# Mutating a minibinder against desulfoferrodoxin

The binder covers an exposed β-strand of bacterial desulfoferrodoxin, a neighbouring patch rich in aromatic side chains, and the loops around them. It is a 64-residue minibinder whose first strand pairs with that target strand.

Target sequence: MMRRNQLYACEHCGNIVEIIQAGGPTVRCCGQAMTLLEENTRDASREKHVPVVAEADGGIRVSVGETAHPMTEEHWIPWIEVTQGATILRKHLLPGEKPEAFFAGITGPVVARAYCNLHGHWTRG

Starting binder: GEEEDEEDRLIIRVYKPVRVRGRPLFRTYYYVLNRKKKKARRRVYDYDGSVEEEEEDAEDIEVQ

Backbone model:
């Protein structure tokens, strides 16, 4: 059953679907079912993938991860996301940028999430 | 009724891999789908923070 914040991937075209509000329907892409990118399960370095959240002046800073993840055109973090209640905030990143995001105006506990184009979906919180 | 239509609603964000001037990135779309219409409304978000709204079919995403 699909749930909010899950990521699904099309193994044919590379589209990634994020569930914002689950309902009765399910989705397919390229004529086939999409694959759930289960959080924190890929066989890859957790130190480079699990987000780290630090409170900063007036907001939070999320880094991916404790050790900086690669940001090459072949291997990077395309976006970082935080959720707090009904609020979802997202920073899109390009190859060559630092694997981090600052979200102003957020205080208290959040769930931080990141997608790695090679190693899937990673969360803290 | 209207509550049933909302319960048959799926809201998703689609990240599509593209290349812009030779560089890889994901372009994002916000789809509101249901089984009755088999169509989607979408909002296109560019990596630079710009937003375009388009009314069209979600041709690459099917609903069941």
């Amino acid at each position: 059953m699909m749930r909010r914040n899950q990521l699904y991937a099309c193994e044919h075209c590379g589209n990634i679907v994020e569930i914002i509000q689950a309902g009765g329907p399910t989705v397919r892409c390229c004529g086939q079912a999409m694959t759930l990118l289960e959080e924190n399960t890929r066989d890859a370095s957790r130190e480079k993938h699990v987000p780290v959240v630090a409170e900063a002046d007036g907001g939070i800073r999320v880094s991916v991860g404790e050790t900086a993840h690669p940001m090459t055109e072949e291997h990077w973090i395309p976006w970082i996301e935080v959720t707090q209640g009904a609020t979802i905030l997202r920073k899109h990143l390009l190859p060559g940028e630092k694997p981090e995001a600052f979200f102003a105006g957020i205080t208290g506990p959040v769930v931080a999430r990141a997608y790695c184009n090679l190693h899937g979906h990673w969360t803290r919180g | 009724g209207e509550e049933e239509d909302e319960e048959d609603r799926l809201i998703i964000r689609v990240y599509k891999p593209v290349r812009v001037r030779g560089r890889p990135l994901f372009r994002t779309y916000y789809y509101v789908l249901n089984r009755k219409k088999k169509k989607a409304r979408r909002r296109v978000y560019d990596y630079d923070g710009s937003v375009e709204e388009e009314e069209e079919d979600a041709e690459d995403i099917e609903v069941q």

All structures and outcomes here are computed predictions, plausible but not verified by measurement. Each step mutates the parent sequence, the best design so far. Mutated residues belong to the binder, and the residues they contact belong to the target.

1. The first step is p.Glu7Lys + p.Phe26Tyr + p.Glu52Ser. Glu7 makes a backbone hydrogen bond with target Gly24, and Phe26 rests against Trp76, Pro78, Trp79 and Tyr115. The variant is predicted to keep its affinity, and the parent sequence stays. Tyr26 retains all four partners, suggesting room for a hydroxyl, while Lys7 loses the bond.

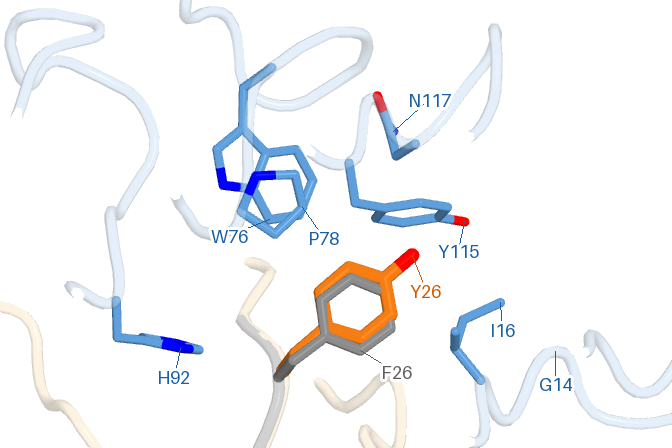
Binder p.Phe26Tyr near target Trp76, Pro78 and Tyr115, with the old side chain gray, the new one orange and target residues blue. In every panel, a dashed line is a polar contact in that particular model; the description keeps to bonds found in a majority of the models.

2. In p.Arg13Met + p.Phe26His + p.Arg35Tyr, the outgoing Arg13 touches target Ile20 and the like-charged Arg90. Predicted binding is steady, and nothing is carried forward. Met13 keeps Ile20 without the repulsion, but His26 loses Tyr115, so a gain and a loss may cancel.

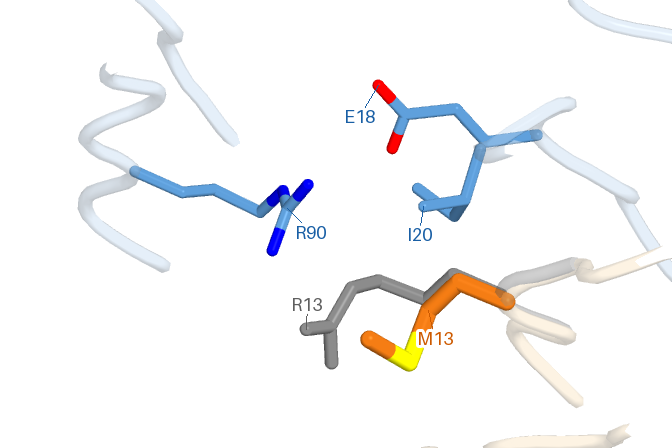
Binder p.Arg13Met beside target Glu18, Ile20 and Arg90.

3. Next, p.Arg13Leu + p.Tyr15Leu + p.Ile61Val removes a tyrosine that contacts target Ile16, Trp79 and His92 and hydrogen-bonds to Glu18 and Arg90. The prediction places the variant level with the parent sequence, which stays. Both leucines have fewer partners but preserve the backbone pairing, which may matter more.

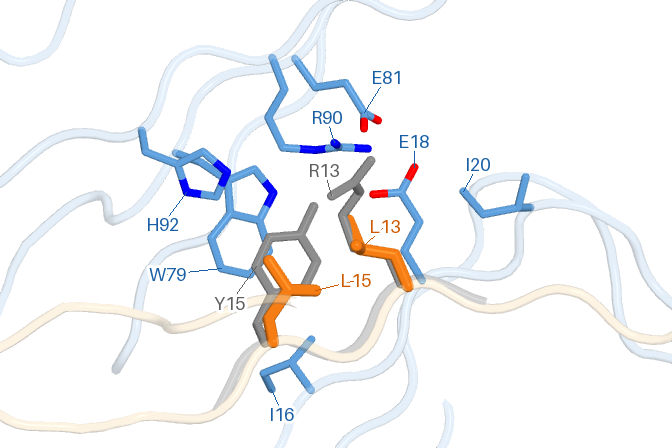
Binder p.Tyr15Leu + p.Arg13Leu near target Ile16, Ile20 and Trp79.

4. Before p.Leu10Arg + p.Arg23Met + p.Asn34Asp, Leu10 lies against target Met2, Ala22 and Pro25, and Arg23 bonds to the Pro95 backbone. Modelled binding holds, and the parent sequence is retained. Arg10 hydrogen-bonds to the backbone of Gly23 and Pro25, perhaps offsetting lost nonpolar contact.

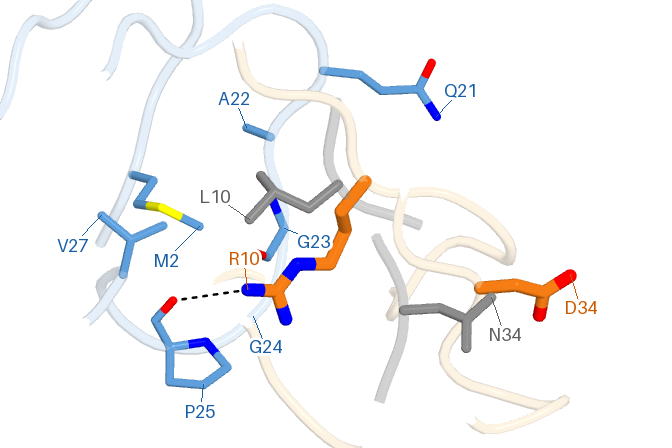
Binder p.Leu10Arg + p.Asn34Asp near target Met2, Gly23 and Pro25.

5. The mutations p.Arg9Glu + p.Lys16Glu + p.Glu62Asp alter two peripheral residues and Glu62, whose backbone pairs with target Arg28. They leave computed binding where it was and are not kept. Asp62 bonds to the backbone of Cys30 and Gly31 instead, apparently an even exchange.

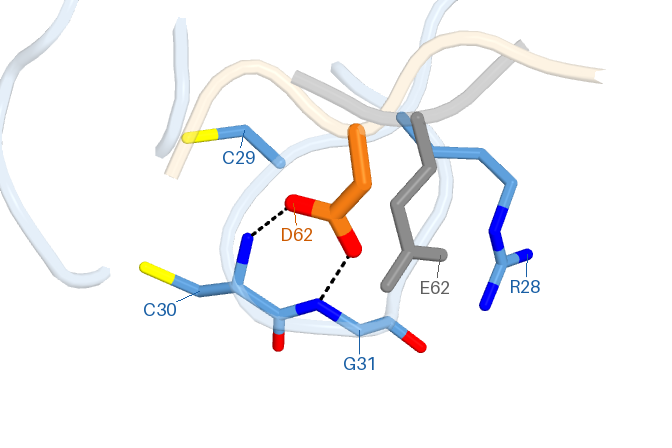
Binder p.Glu62Asp beside target Arg28, Cys30 and Gly31.

6. In p.Tyr15Phe + p.Tyr29Ala + p.Asp60Glu, Tyr15 initially bonds to target Glu18 and Arg90, Asp60 bonds to Asn15, and Tyr29 has no lasting partner. Relative to the parent sequence, the predicted interaction is stronger, and all three are carried forward. Phe15 keeps the ring contacts, while Glu60 forms a salt bridge with Arg28. The longer acid's reach plausibly helps, although no mutation is tested alone.

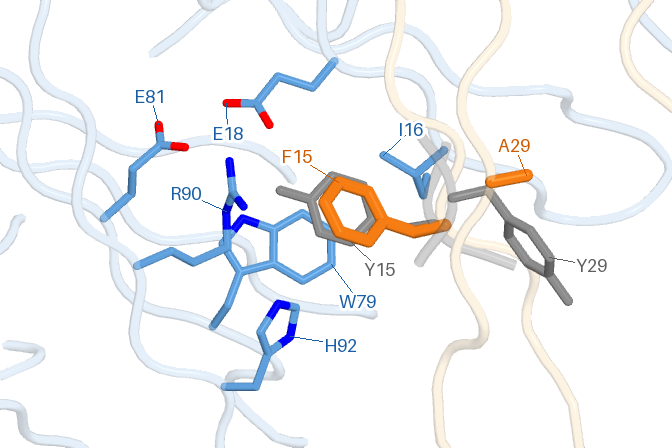
Binder p.Tyr15Phe + p.Tyr29Ala near target Glu18, Trp79 and Arg90.

7. The next set is p.Ile11Pro + p.Phe15Tyr + p.Glu62Asp. Ile11 pairs with the backbone of target Ile20 and Gln21, and Glu62 now forms a salt bridge with Arg28. The variant loses predicted affinity and is dropped. Proline has no amide hydrogen to donate, and the pairing disappears, as does the bridge at position 62. Either loss could be responsible.

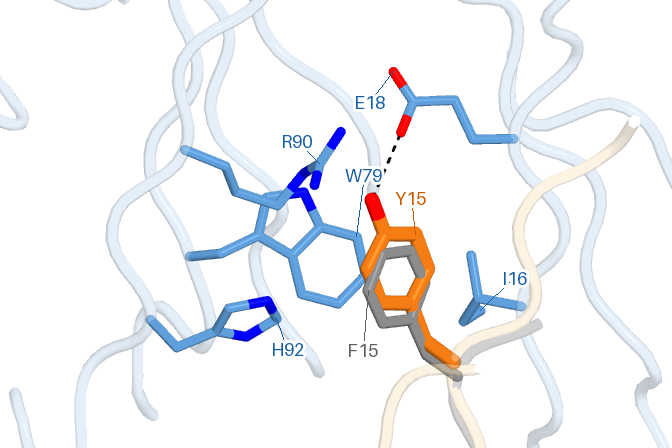
Binder p.Phe15Tyr beside target Glu18, Trp79 and Arg90.

8. With p.Glu7Lys + p.Leu25Tyr + p.Phe26Tyr, only Phe26 starts in close contact, against target Trp76, Pro78 and Trp79. Predicted binding is higher, and the variant becomes the parent sequence. Tyr26 adds Tyr115, a contact lost in step 6, and Tyr25 grazes Leu94. Fuller coverage of this patch may explain the gain. Since the other two mutations appeared in the neutral step 1, Tyr25 or the changed background may be important.

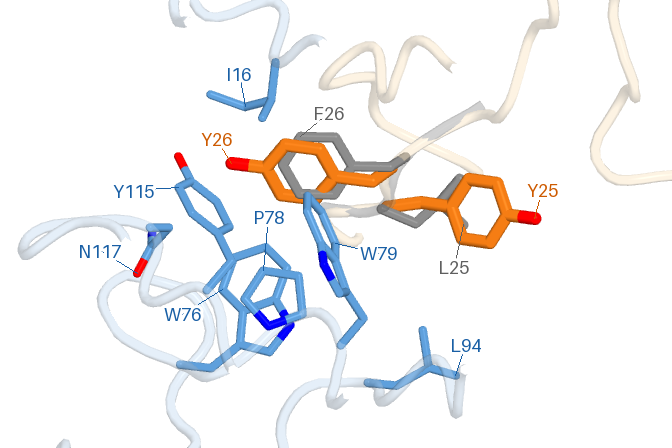
Binder p.Phe26Tyr + p.Leu25Tyr near target Trp76, Leu94 and Tyr115.

9. Before p.Arg23Phe + p.Glu62Trp + p.Gln64Asn, Arg23 and Glu62 form salt bridges with target Glu73 and Arg28 respectively. The prediction puts this variant far below the parent sequence. The new rings touch the same partners but cannot complement their charges, a likely cost that Asn64's new backbone bond with Cys30 does not repay.

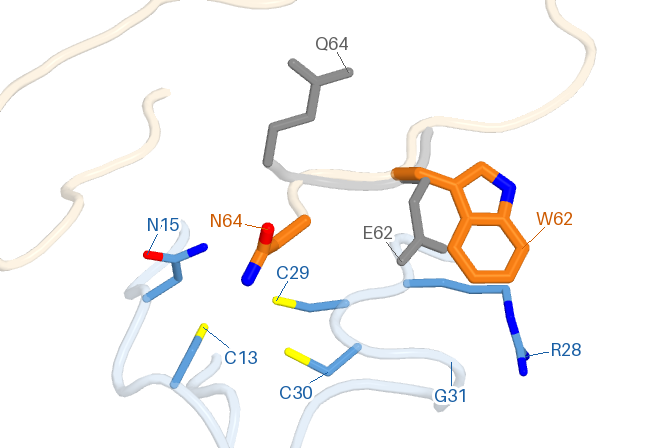
Binder p.Glu62Trp + p.Gln64Asn near target Arg28, Cys29 and Cys30.

10. In p.Phe15Leu + p.Val63Ile + p.Gln64Glu, the original Phe15 contacts target Ile16, Trp79, Arg90 and His92, while the backbones of Val63 and Gln64 bond to Arg28 and Asn15. Modelled binding worsens greatly. Leu15 loses Arg90 and His92, and the binder's tail shifts toward target Pro25 and Thr26. Leucine was tolerated in step 3, so the displaced tail seems the likelier cause, despite a new Glu64 bridge to Arg28.

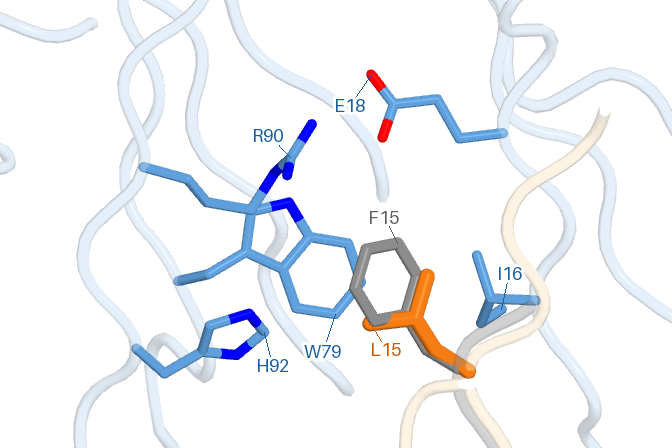
Binder p.Phe15Leu beside target Ile16, Trp79 and His92.

11. The mutations p.Ile12Trp + p.Arg19Asn + p.Pro24Phe affect Ile12, lying on target Val17 and Val27, and Pro24, lying on Glu73, Trp76 and Pro95. In the parent sequence, they shift predicted binding very unfavorably. Trp12 loses Val27, Phe24 loses Pro95, and the salt bridges of binder Arg13 and Arg23 break. The large rings probably fit these sites poorly.

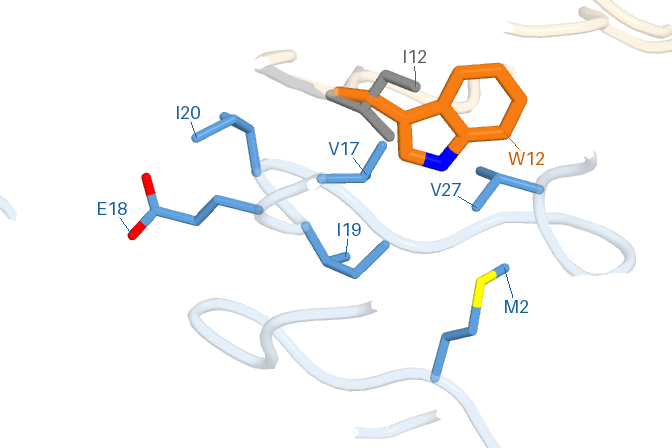
Binder p.Ile12Trp near target Val17, Ile19 and Val27.

12. Next comes p.Arg23Ile + p.Pro24Val + p.Ile61Tyr, where Arg23 pairs with target Glu73, Pro24 touches Pro95, and Ile61 bonds to the Arg28 backbone. Relative to the parent sequence, the computed interaction is much weaker. Tyr61 keeps its bond, but the other two contacts vanish, again implicating binder positions 23 and 24.

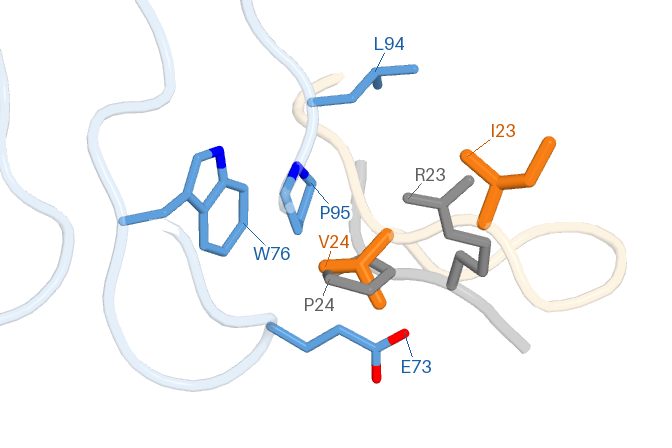
Binder p.Pro24Val + p.Arg23Ile near target Glu73, Trp76 and Pro95.

13. In p.Phe15Tyr + p.Glu56Ile + p.Glu60Asp, Glu60 starts out bridged to target Arg28, while Glu56 has no regular partner. The variant is expected to lose affinity. Tyr15 bonds to Glu18 and Arg90, but neither Asp60 nor binder Glu62 bridges to Arg28, suggesting that the shorter acid unsettles the tail.

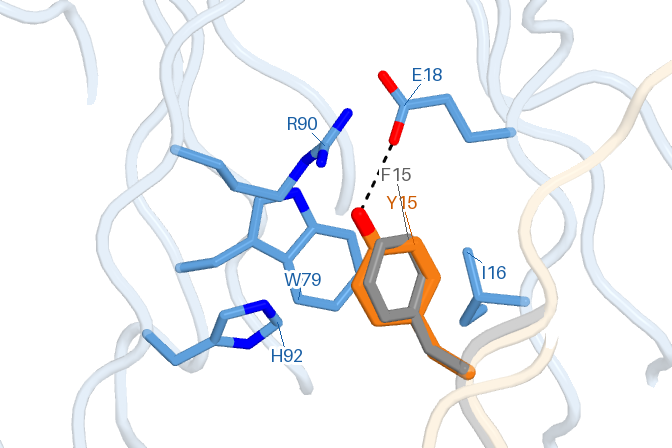
Binder p.Phe15Tyr near target Glu18, Arg90 and His92.

14. The set p.Phe15Tyr + p.Thr28Leu + p.Glu60Asp repeats two of those mutations and replaces Thr28, which skims target His92. Predicted binding is far lower. Leu28 makes only glancing contact, and both bridges to target Arg28 again disappear, which probably contributes.

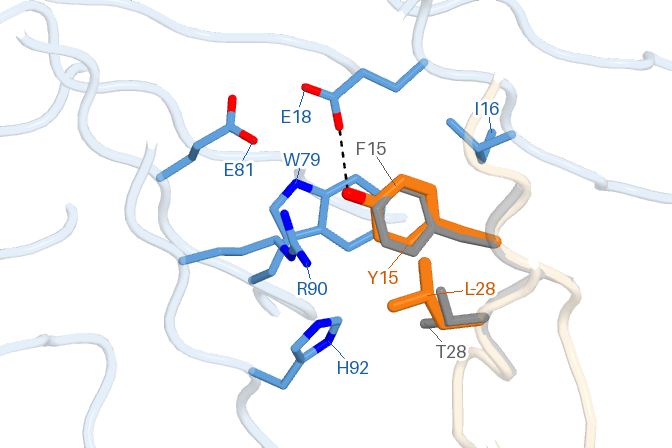
Binder p.Phe15Tyr + p.Thr28Leu near target Glu18, Arg90 and His92.

15. Before p.Leu10Gln + p.Arg13Tyr + p.Glu60Gln, Arg13 and Glu60 form salt bridges with target Glu18 and Arg28. The prediction ranks the variant alongside the parent sequence, which stays. Tyr13 lies against Ile20 and Arg90 without repulsion, and Gln60 still reaches Arg28 while bonding to the Thr26 backbone. Length may therefore matter as much as charge at position 60.

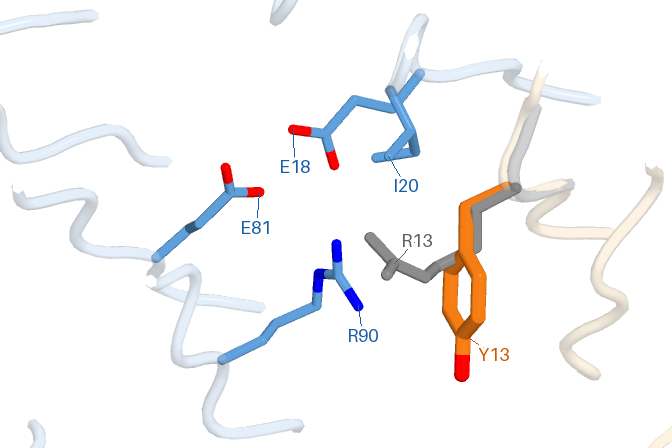
Binder p.Arg13Tyr beside target Glu18, Ile20 and Arg90.

16. In p.Phe15Tyr + p.Tyr26Trp + p.Glu60Asp, the outgoing Tyr26 occupies the target's aromatic patch and Glu60 engages Arg28. Modelled binding worsens sharply. Trp26 exchanges Trp79 for Ile16, and Asp60 loses the salt bridge. Tyr15 with Asp60 also fared badly before, so the larger ring's share is uncertain.

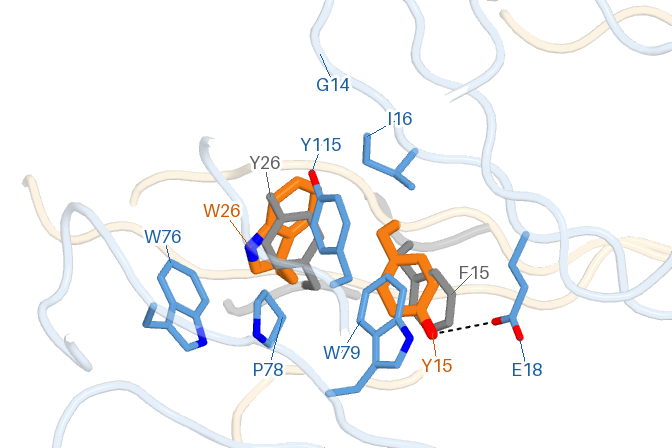
Binder p.Phe15Tyr + p.Tyr26Trp near target Ile16, Trp76 and Trp79.

17. The mutations p.Glu6Asp + p.Leu10Arg + p.Ile11Thr replace Glu6, whose backbone bonds to target Gln21, Leu10, against Met2 and Ala22, and Ile11, against Ile20 and Gln21. They shift computed binding strongly for the worse. Asp6 disengages and Arg10 loses Met2, while Thr11 keeps its contacts. Arg10 was tolerated in step 4, so polar threonine beside nonpolar Ile20 is one possible cause.

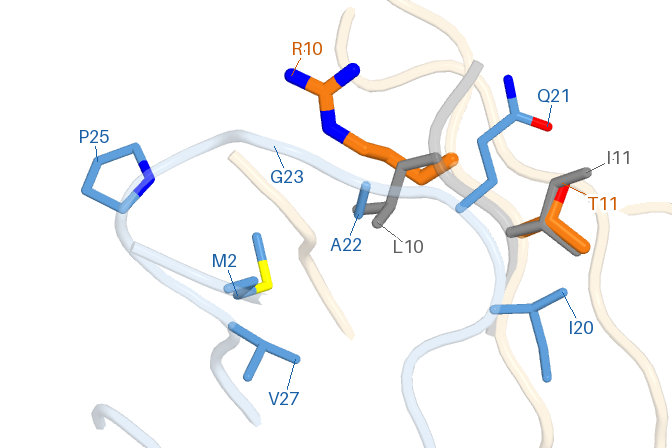
Binder p.Ile11Thr + p.Leu10Arg near target Met2, Ile20 and Gln21.

18. In p.Phe15Ala + p.Val18Ile + p.Ala40Leu, only Phe15 has lasting partners, target Ile16, Trp79, Arg90 and His92. Relative to the parent sequence, the predicted interaction is stronger, and all three mutations are adopted. Ala15 keeps its backbone bond and Trp79, while binder Arg13 settles against Glu18 and Trp79, perhaps using the vacated space. Ile18 and Leu40 remain off the interface, so contacts cannot explain any part they play.

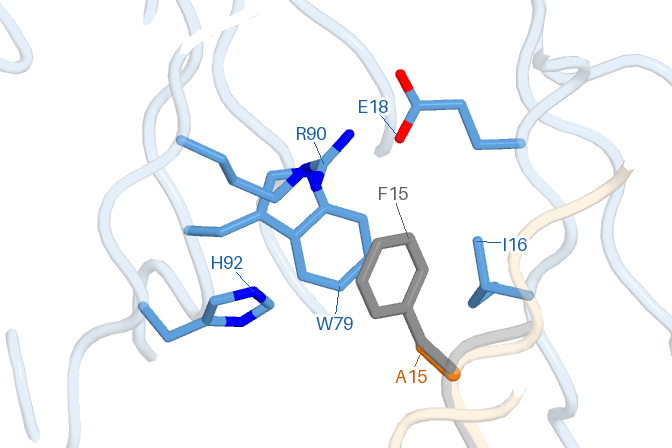
Binder p.Phe15Ala beside target Ile16, Glu18 and Trp79.

19. The set p.Ala15Phe + p.Tyr30Phe + p.Glu54Val replaces Ala15, against target Trp79, and two residues with little or no contact. The variant keeps its predicted affinity, and the parent sequence stays. Phe15 recovers its partners as binder Arg13 loses its packing against Glu18 and Trp79, suggesting two comparable ways to cover one surface.

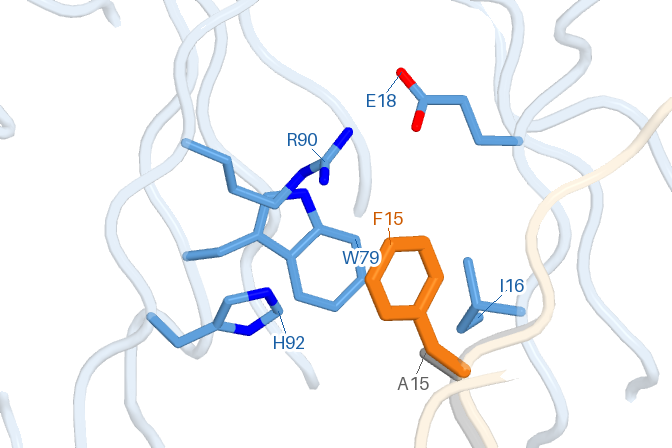
Binder p.Ala15Phe beside target Trp79, Arg90 and His92.

The best design comes from step 18 and is predicted to bind far better than the start. It carries p.Glu7Lys + p.Tyr15Ala + p.Val18Ile + p.Leu25Tyr + p.Phe26Tyr + p.Tyr29Ala + p.Ala40Leu + p.Asp60Glu, and its interface is modelled with confidence.

Final binder: GEEEDEKDRLIIRVAKPIRVRGRPYYRTAYYVLNRKKKKLRRRVYDYDGSVEEEEEDAEEIEVQ

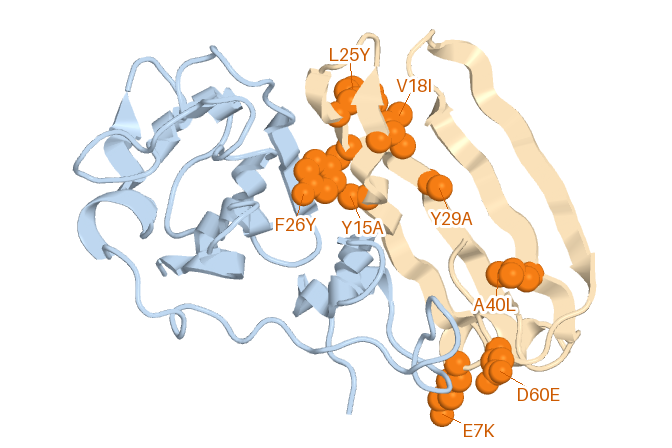
The final complex, with the target pale blue, the binder pale orange and side chains that differ from the start as orange spheres.

Because mutations came in groups, the preferences of single positions are inferences. The predictions favor a binder strand whose positions 11, 13 and 15 pair with the target backbone from Ile16 to Gln21, with nonpolar isoleucines at 11 and 12. Position 13 is permissive, and position 15 accepts alanine or phenylalanine. Around the target's aromatic patch, they favor binder Arg23 opposite Glu73, a compact Pro24, and tyrosines at 25 and 26. In the binder's tail, they favor glutamate or glutamine at 60, Glu62 opposite target Arg28, and the backbone bonds of positions 61, 63 and 64.

The predictions disfavor combinations that put proline or threonine at binder position 11, add large rings at 12, 24 or 62, displace the tail, or restore Tyr15 together with Asp60.